Designing a minibinder for an Alcanivorax aminoglycoside N6'-acetyltransferase

The target is an aminoglycoside N6'-acetyltransferase from Alcanivorax, a member of an enzyme family that acetylates aminoglycoside antibiotics.

Target sequence: MTLVAESGSLGFAPLTEEDLPALHRWLAQPHVVQWWGPPRSLEETLRDYNPASRCAGGPAYFLIELDGQAMGFIQRYAPVEHHHEGWWQQIQDPGVRGVDVFLARPEWLGRGLGTRVLRSFSALLFRDPAVTAVIADPAPDNLCAVRCFIRAGFLGRRIVVTPDGPALLMELTRSNWGD

The starting binder has 63 residues: MNNRRGEKKTAEEIAEELKELIQGLSDDEEDIRLRELLLRVVRQLFEIYGLPGYEEIIARIYQ

The predicted pose of the binder on its target:
Amino acid sequence: MTLVAESGSLGFAPLTEEDLPALHRWLAQPHVVQWWGPPRSLEETLRDYNPASRCAGGPAYFLIELDGQAMGFIQRYAPVEHHHEGWWQQIQDPGVRGVDVFLARPEWLGRGLGTRVLRSFSALLFRDPAVTAVIADPAPDNLCAVRCFIRAGFLGRRIVVTPDGPALLMELTRSNWGD
Amino acid sequence: MNNRRGEKKTAEEIAEELKELIQGLSDDEEDIRLRELLLRVVRQLFEIYGLPGYEEIIARIYQ
């Protein structure tokens, strides 16, 4: 019997234009489509995620790397910056950061890798003293992701209505991060 | 923030996934707490989705 623990050096590389075709292919995979929605066209991906066309203050996009190998996608945003789009009206604290994450291969889910990613990325975000909490909004019936967030120290606060439908608001405060 | 969502799971799909997730947990304090938090999420999920049979499913998992 072999217990598999993912080892190796995790990194978060800012997304580049060169990465967009791979991101597009990942977004089309069934395990991603199930939670991130119908696959978008390559043109939509190039438009929506292209670093050259992003405004200052928008979401920041990253590749997740393990020993230099790209293995997933994570972004961070500030919920207060998205009130105009109908998101997060109940969150008024500008120190909150939201994250969205997926791993490129379904077999990496539930093996501790997602938890490592979330812990490491949260640590990175909390290096900024202005950050008060990190949130995520998995679908409430995505129990694998919910477990992953709980193991990373997030608490399930409540199910909220978002423009995309019901989501579980999960939160990791700076104080709970220190525990 | 996802802009697009897939289809909602059925009660049976949720129950099967919950059982698999709980079944792999140990009796360590951390896993006991994780089980409790997952059950709270699923209870809330059944209420919000209007799904029947939550109590029956939980009874079967803990029998």
């Amino acid at each position: 019997m072999t217990l598999v623990a993912e080892s190796g050096s995790l990194g978060f590389a800012p997304l580049t234009e060169e990465d967009l075709p791979a991101l597009h292919r990942w977004l089309a995979q069934p395990h991603v489509v199930q939670w991130w929605g119908p696959p978008r066209s390559l043109e939509e991906t190039l438009r929506d995620y292209n670093p050259a066309s992003r405004c200052a203050g928008g979401p920041a996009y990253f590749l997740i790397e393990l020993d230099g190998q790209a293995m997933g996608f994570i972004q961070r945003y500030a919920p207060v910056e998205h009130h105009h789009e109908g998101w997060w009206q109940q969150i008024q604290d500008p120190g909150v950061r939201g994250v969205d994450v997926f791993l490129a291969r379904p077999e990496w889910l539930g093996r501790g890798l997602g938890t490592r990613v979330l812990r490491s990325f949260s640590a990175l975000l909390f290096r900024d003293p202005a950050v008060t909490a990190v949130i995520a909004d998995p679908a409430p019936d995505n129990l694998c992701a919910v477990r992953c967030f709980i193991r990373a120290g997030f608490l399930g606060r409540r199910i909220v209505v978002t423009p995309d439908g019901p989501a579980l608001l999960m939160e990791l405060t700076r104080s709970n991060w220190g525990d | 923030m996802n802009n697009r969502r897939g289809e909602k799971k059925t009660a049976e799909e949720i129950a099967e996934e919950l059982k698999e997730l709980i079944q792999g947990l140990s009796d360590d304090e951390e896993d006991i707490r994780l089980r409790e938090l997952l059950l709270r999420v699923v209870r809330q999920l059944f209420e919000i989705y209007g799904l029947p049979g939550y109590e029956e499913i939980i009874a079967r998992i803990y029998q």

The site on the target has two parts. An aromatic and acidic region, including Trp35, Trp36, Tyr77, Trp87, Asp100 and Asp164, receives the binder's N-terminal loop. A largely nonpolar surface, including Leu143, Val146, Ile150, Ile159 and Leu168 and bordered by Asp141, Arg147 and Arg151, meets two binder helices.

All structures and binding effects described here are predicted by computation rather than measured. Each mutant is made from the best binder so far, called the working design, and compared with it. Replacements are always in the binder.

1. Problem: Leu21 in helix 1 touches target Leu143 and Arg147, while Leu34 in helix 2 touches target Arg147, Ile150 and Arg151. What does Leu21Met/Leu34Phe do? Solution: The modelled interaction gets weaker. Met21 trades target Arg147 for Cys144, and Phe34 trades target Arg151 for Val146. The new shapes may seat the helices less well, though neither can be blamed alone.

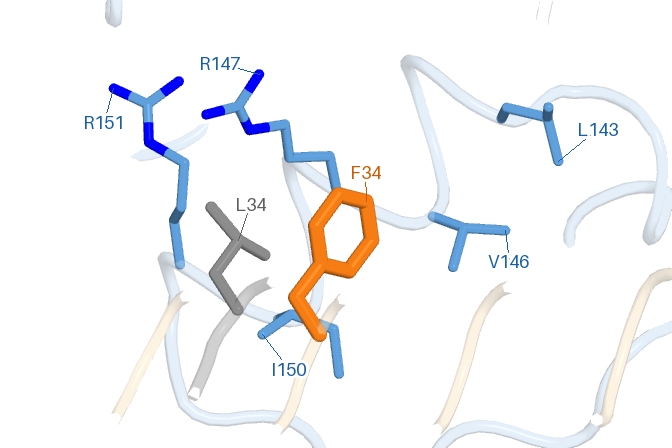
Leu34Phe near target Arg147, Ile150 and Arg151, with the old side chain gray, the new one orange and target residues blue. In every panel, a dashed line is a polar contact in that particular model; some don't hold up in repeat predictions, and the text doesn't count them.

2. Problem: Loop residue Lys9 contacts target Trp35 and hydrogen-bonds to the backbone of Asp141. Ile14 in helix 1 also meets target Asp141, and Leu37 in helix 2 meets target Ile150. How does Lys9Phe/Ile14Phe/Leu37Met fare? Solution: It is far inferior by the score, and the binder cannot be placed reliably. Two nonpolar rings may be poor partners for an aspartate.

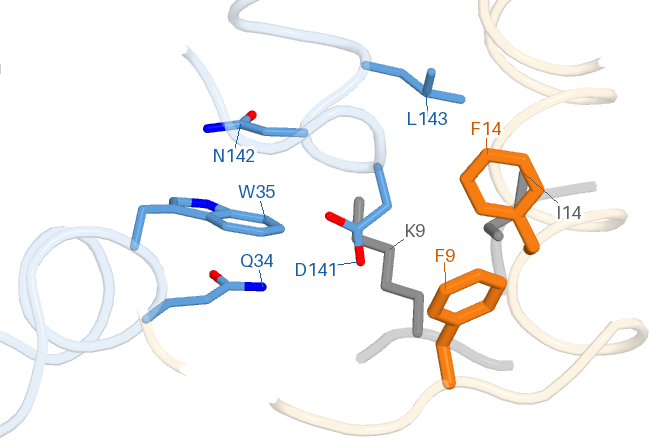
Lys9Phe/Ile14Phe near target Trp35, Asp141 and Leu143.

3. Problem: The backbone of loop residue Asn3 bonds to target Asp164. In helix 2, Leu34 meets target Arg147, Ile150 and Arg151, and Val41 meets target Val146 and Leu168. What follows from Asn3Phe/Leu34Ile/Val41Leu? Solution: The modelled interaction is essentially unchanged, and the working design stays. These contacts persist, except that Ile34 misses target Ile150. The bond at position 3 probably survives because it needs no particular side chain.

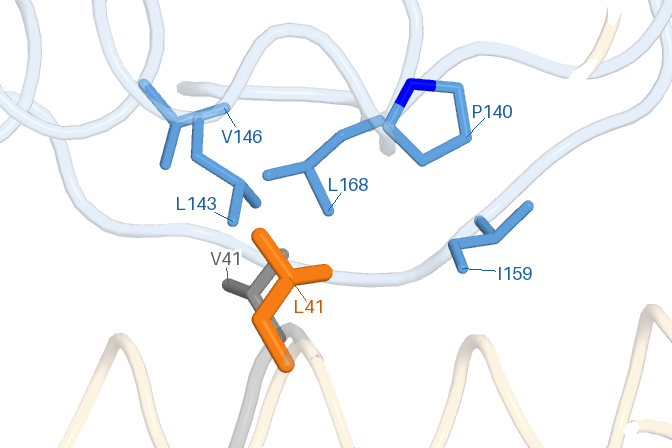
Val41Leu near target Val146, Ile159 and Leu168.

4. Problem: Leu34 lies against target Arg147, Ile150 and Arg151. What does Leu34Ile do alone? Solution: It is predicted to stabilize the complex and is carried forward. Ile34 has the same three partners, so the contacts do not explain the gain. The other two replacements in mutant 3 apparently cancel this benefit.

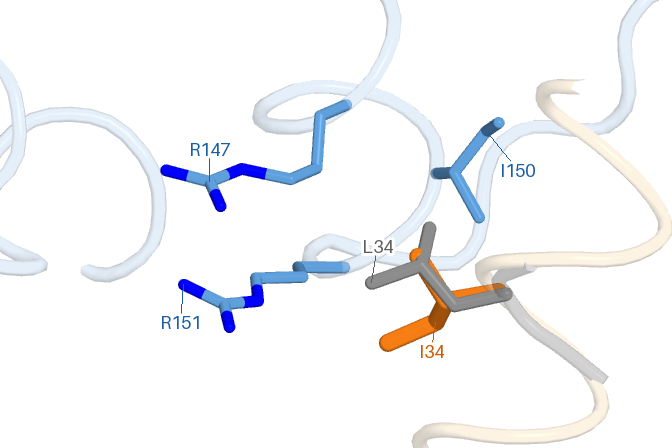
Leu34Ile beside target Arg147, Ile150 and Arg151.

5. Problem: Loop residue Arg4 rests on target Trp36 and Gly37. What is the effect of Arg4Asn? Solution: The mutant is about equal by the score and is not kept. Asn4 instead touches target Ala139 and hydrogen-bonds to the backbone of Pro166, so one set of contacts may compensate for the other.

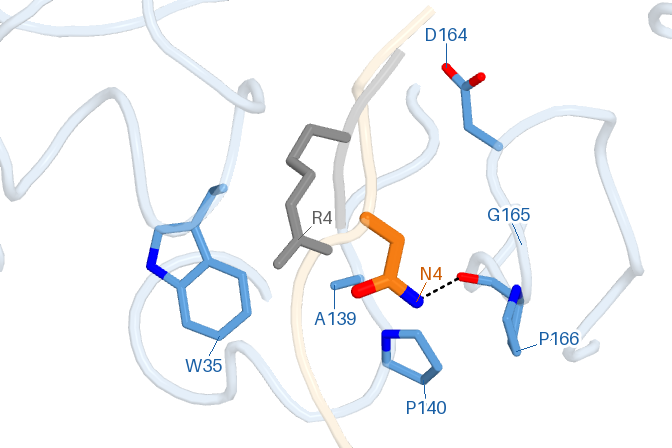
Arg4Asn near target Ala139 and Pro166, with the old binder laid onto the new pose.

6. Problem: Arg4 contacts target Trp36 and Gly37, Glu17 in helix 1 grazes target Asp141 and Leu143, and Ile48 in helix 2 sits on target Ile159. How does Arg4Leu/Glu17Phe/Ile48Leu compare? Solution: The modelled interaction gets much weaker. No dependable arrangement emerges, so contacts cannot show whether losing two charges or reshaping position 48 is responsible.

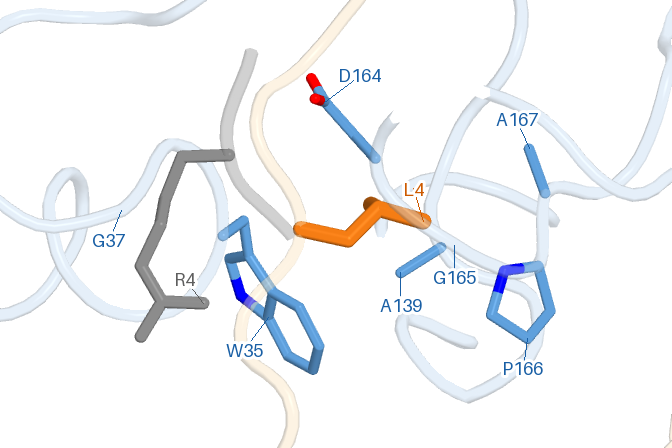
Arg4Leu near target Trp35, Gly37 and Asp164.

7. Problem: Val41 touches target Val146 and Leu168, while loop residue Gly50 has no steady partner. What does Val41Leu/Gly50Glu do? Solution: It is predicted to destabilize the complex. Leu41 adds target Ile159, and Glu50 gains no lasting contact. Binder Leu38 loses its packing, and binder Gln44 its hydrogen bond to the target Ile159 backbone, suggesting that helix 2 sits less well.

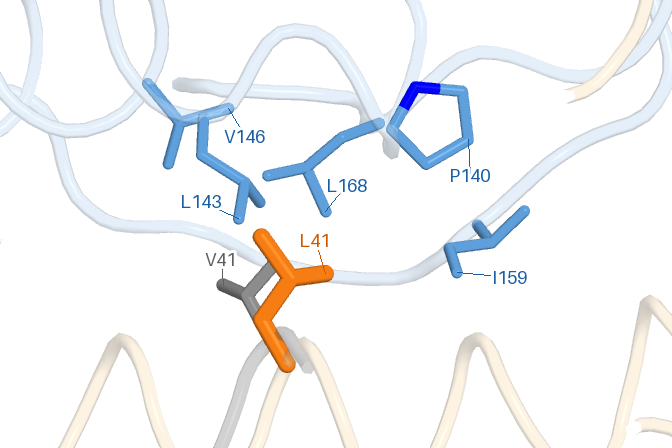
Val41Leu among target Leu143, Val146, Ile159 and Leu168.

8. Problem: Leu21 contacts target Leu143, Cys144 and Arg147, and Leu38 in helix 2 contacts target Arg147 and Ile150. What happens with Leu21Ile/Leu38Phe? Solution: By the score, this mutant is far inferior. Ile21 retains only target Leu143 and loses a backbone bond to Arg147, while Phe38 meets target Leu143, Val146 and Arg147. Binder Val41 and Gln44 each lose an interaction, perhaps because the ring displaces their helix.

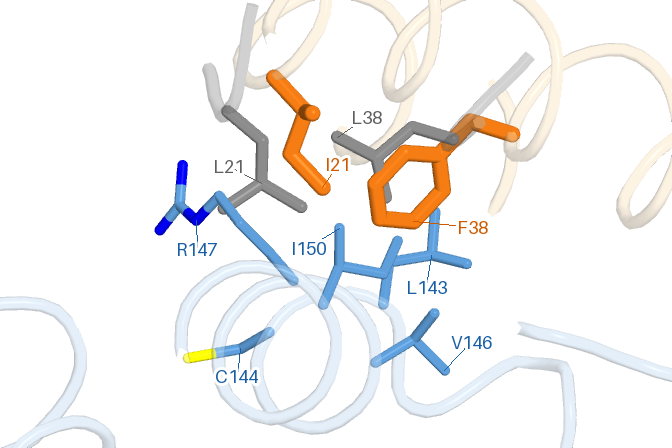
Leu21Ile/Leu38Phe near target Leu143, Val146 and Arg147.

9. Problem: Loop residues Asn2 and Arg4 touch target Trp36, with Arg4 also on target Gly37. Leu45 in helix 2 meets target Pro140 and Asp141. How does Asn2Leu/Arg4Lys/Leu45Phe fare? Solution: The modelled interaction weakens. Leu2 and Phe45 keep the same partners, but Lys4 only brushes target Gly37. Binder Leu21 and Tyr49 also lose hydrogen bonds, which may contribute.

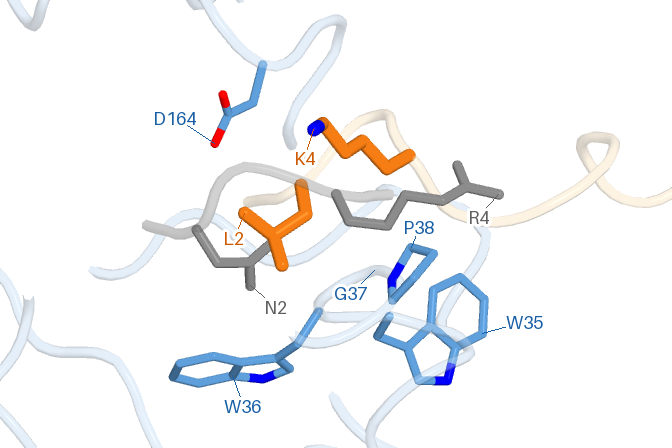
Asn2Leu/Arg4Lys near target Trp36 and Gly37, with the old binder laid onto the new pose.

10. Problem: Loop residue Gly6 bonds backbone to backbone with target Gln34, and Ile48 touches target Ile159. Its neighbour Tyr49 bonds to target Asp141 and touches Pro166. What does Gly6Gln/Ile48Trp/Tyr49His do? Solution: It is superior by the score and becomes the working design. Trp48 spans target Ile159, Val161 and Pro166, while both hydrogen bonds disappear. Broader nonpolar packing by the indole ring plausibly outweighs those losses.

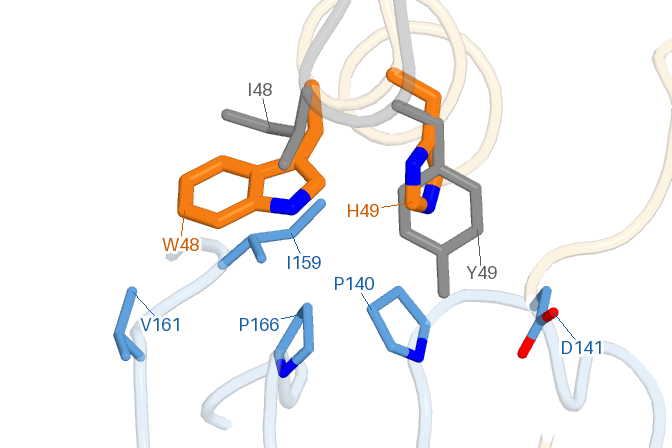
Ile48Trp/Tyr49His near target Asp141, Ile159, Val161 and Pro166.

11. Problem: Asn3 bonds through its backbone to target Asp164, Leu21 meets target Leu143, Cys144 and Arg147, and Val41 meets target Val146 and Leu168. What follows from Asn3Lys/Leu21Phe/Val41Phe? Solution: The combination is predicted to destabilize the complex greatly, leaving the binder's position uncertain. Crowding by the two rings is possible, but there are no reliable contacts to confirm it.

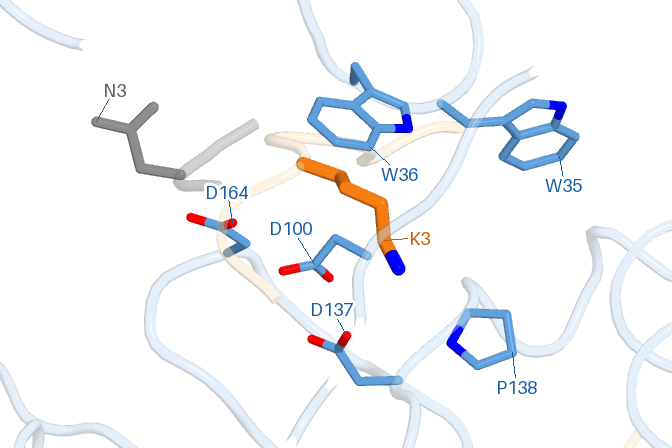
Asn3Lys near target Asp100, Asp137 and Asp164, with the mutant laid onto the earlier design's pose.

12. Problem: Arg33 in helix 2 just reaches target Leu155. Does Arg33Ile matter? Solution: Predicted stability stays about the same, and the replacement is not kept. Ile33 has no persistent target contact, suggesting a peripheral position.

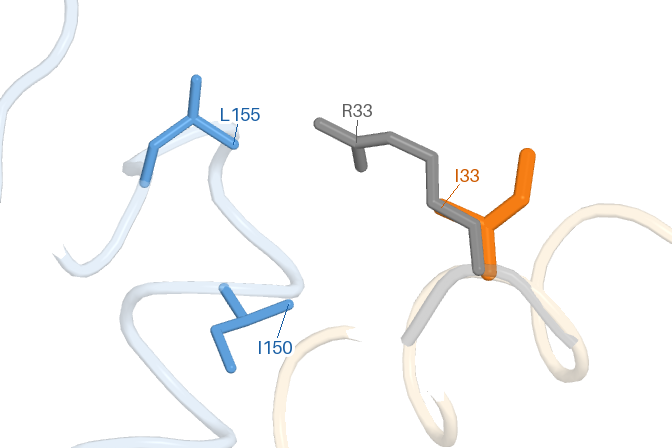
Arg33Ile with target Ile150 and Leu155.

13. Problem: Lys9 touches target Trp35 and hydrogen-bonds to Asp141, Leu38 rests on target Ile150, and Leu45 meets target Pro140 and Asp141. How does Lys9Ala/Leu38Phe/Leu45Phe compare? Solution: The modelled interaction becomes far weaker, with no trustworthy placement. Alanine cannot supply lysine's side-chain hydrogen bond, and the rings may overfill the face of helix 2.

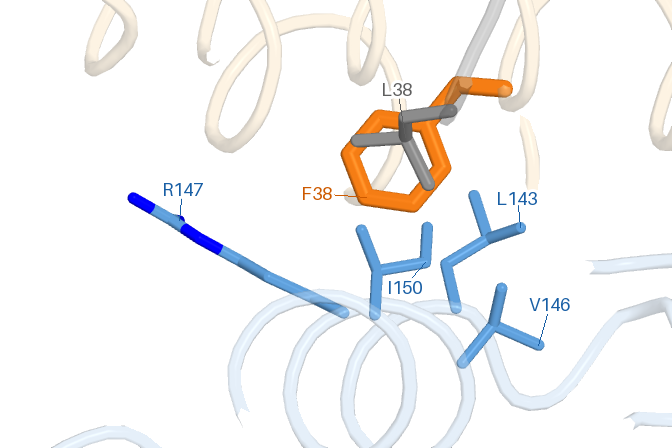
Leu38Phe near target Leu143, Val146, Arg147 and Ile150.

14. Problem: At the loop's tip, Met1 lies among target Tyr77, His82, Trp87 and Trp88. Gln6 grazes target Gln34, and Val41 touches target Val146 and Leu168. What does Met1His/Gln6Thr/Val41Met do? Solution: It is inferior by the score. His1 loses target Trp88, Thr6 meets target Trp35 as binder Lys9 leaves it, and Met41 exchanges target Val146 for Ile150, Gly156 and Met170. Disturbed loop packing may cost more than the new contacts provide.

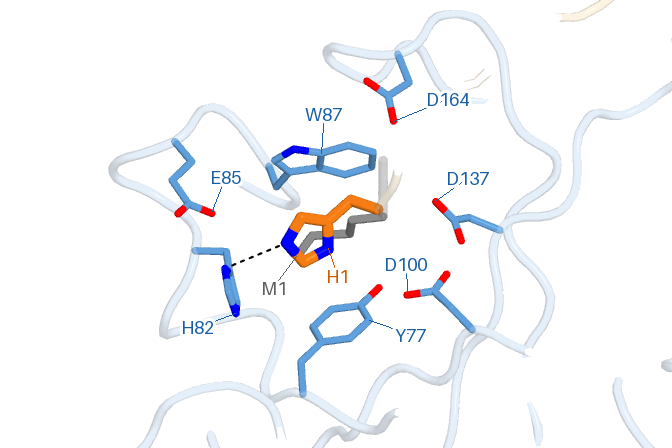
Met1His among target Tyr77, His82, Trp87 and Asp100.

15. Problem: Gln6 lightly contacts target Gln34, and His49 has no steady partner. What happens when Gln6Gly/His49Tyr restores the starting residues? Solution: The modelled interaction gets stronger, and both replacements are kept. Gly6 only skims target Gln34 and Trp35, and Tyr49 skims target Pro166. Binder Arg4 gains a hydrogen bond to the target Asp137 backbone, perhaps helped by glycine's flexibility. This design differs from mutant 4 only by Ile48Trp, which isolates tryptophan as favorable in that setting.

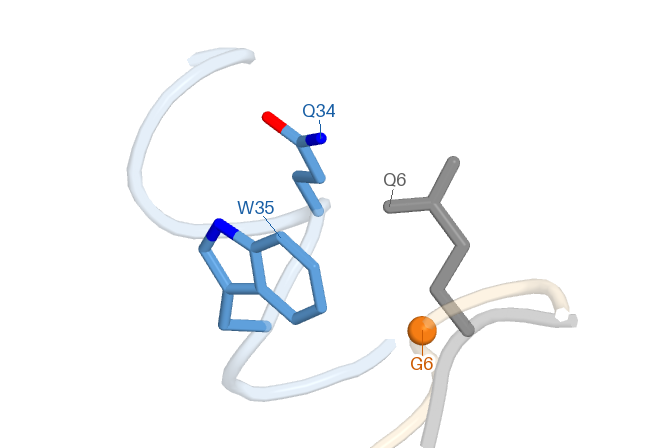
Gln6Gly beside target Gln34 and Trp35.

16. Problem: Leu21 contacts target Leu143, Cys144 and Arg147, Val41 contacts target Val146 and Leu168, and Trp48 covers target Ile159 and Val161. How does Leu21Ala/Val41Leu/Trp48Ile fare? Solution: It is predicted to stabilize the complex and becomes the working design. The binder shifts: Ala21 scarcely reaches target Leu143, Leu41 meets target Arg158, Ile159 and Leu168, and Ile48 retains target Ile159. Binder Asn2 and Asn3 gain hydrogen bonds to target Asp164 and Trp87, respectively. Since mutants 3 and 7 contain Val41Leu without improving, the smaller residues at 21 and 48 may permit a fit that suits leucine.

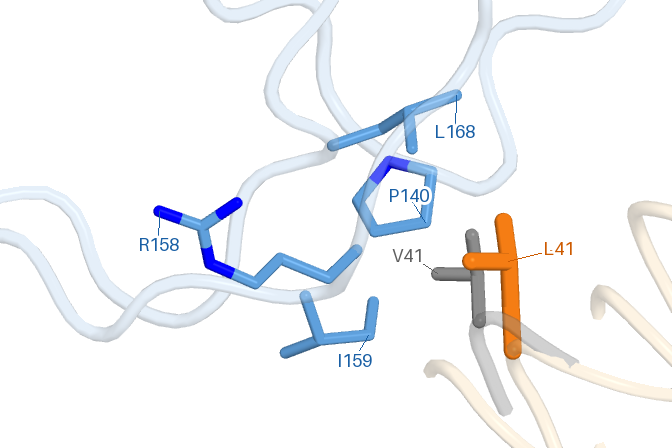
Val41Leu near target Arg158, Ile159 and Leu168, with the old binder laid onto the new pose.

17. Problem: Arg4 now touches target Trp36, Gly37 and Asp164 and bonds to the Trp35 backbone. Loop residue Leu25 grazes target Leu143 and Arg147, and Leu38 grazes target Pro140 and Leu143. What does Arg4Val/Leu25Val/Leu38Phe do? Solution: It is far inferior by the score. Val4 keeps only target Asp164, Val25 has no steady contact, and Phe38 meets target Leu143 and Val146. Lost loop anchoring and added bulk at 38 could both contribute.

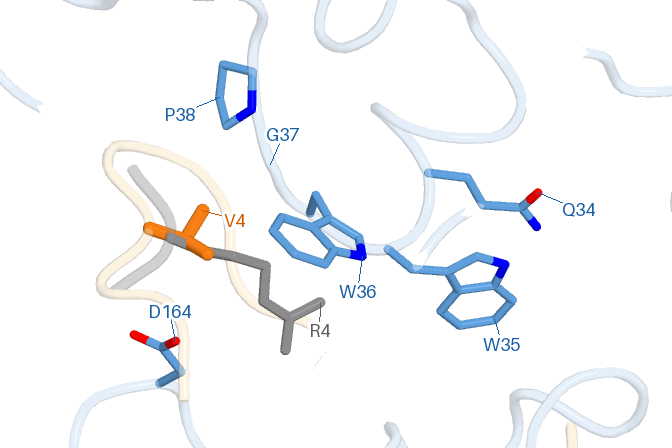
Arg4Val near target Trp35, Trp36, Gly37 and Asp164.

18. Problem: Met1 sits against target Tyr77, His82 and Trp87, Ile14 touches target Pro140 and Pro166, and Asp31 in helix 2 forms a salt bridge with target Arg147. What follows from Met1Leu/Ile14Lys/Asp31Glu? Solution: A large destabilization of the complex is predicted. Leu1 and Glu31 preserve the old contacts, while Lys14 trades the prolines for a salt bridge with target Asp141. Binder Asn2 also loses target Trp36 and Asp164. The new charge pair seems unable to repay these losses.

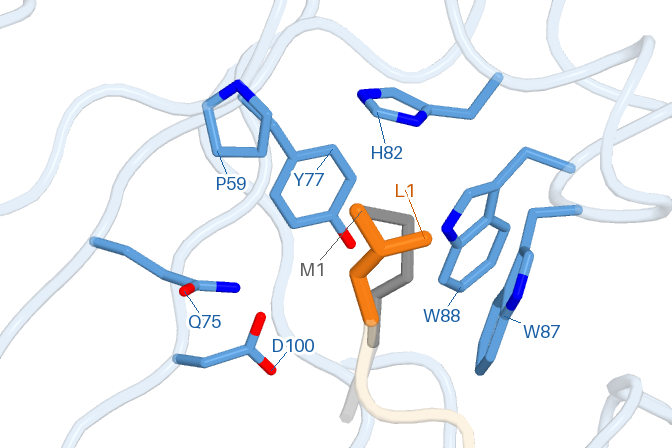
Met1Leu among target Tyr77, His82, Trp87 and Trp88.

The best design overall is mutant 16, which is far superior to the start by the score. Its net replacements are Leu21Ala/Leu34Ile/Val41Leu, and its interface is predicted with confidence.

Final sequence: MNNRRGEKKTAEEIAEELKEAIQGLSDDEEDIRIRELLLRLVRQLFEIYGLPGYEEIIARIYQ

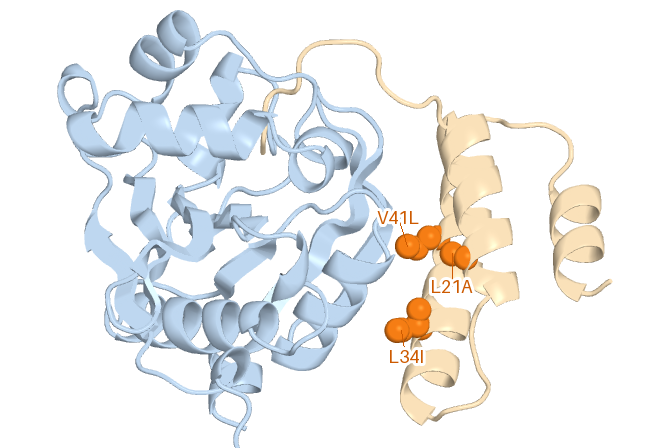
The final complex, with the target pale blue, the binder pale orange and side chains that differ from the start as orange spheres.

In the binder's N-terminal loop, the predictions favor a mix of packing and hydrogen bonds. Nonpolar Met1 lies against target Tyr77, His82 and Trp87, and the backbone of binder residues 1 to 4 bonds to target Asp100, Asp137 and Asp164. Complementary charges also feature: binder Arg5 pairs with target Glu44, binder Lys9 with target Asp141, and binder Glu30 and Asp31 with target Arg147.

On the helices, the predictions favor mostly medium-sized aliphatic side chains: Ile14 on target Pro140 and Pro166, Ile34 on target Arg147 and Ile150, and Leu41, Leu45 and Ile48 around target Ile159. Binder Gln44 adds a hydrogen bond there, and binder Tyr49 covers target Val161 and Pro166. Sizes appear coupled, since Trp48 is favored alongside Leu21 and Val41, while Ala21, Leu41 and Ile48 together do better still.

The predictions disfavor every mutant with phenylalanine at binder position 38 or 45, and those that remove Lys9 or Ile14. These replacements always come with others, so they are combinations to avoid, and their individual costs remain uncertain.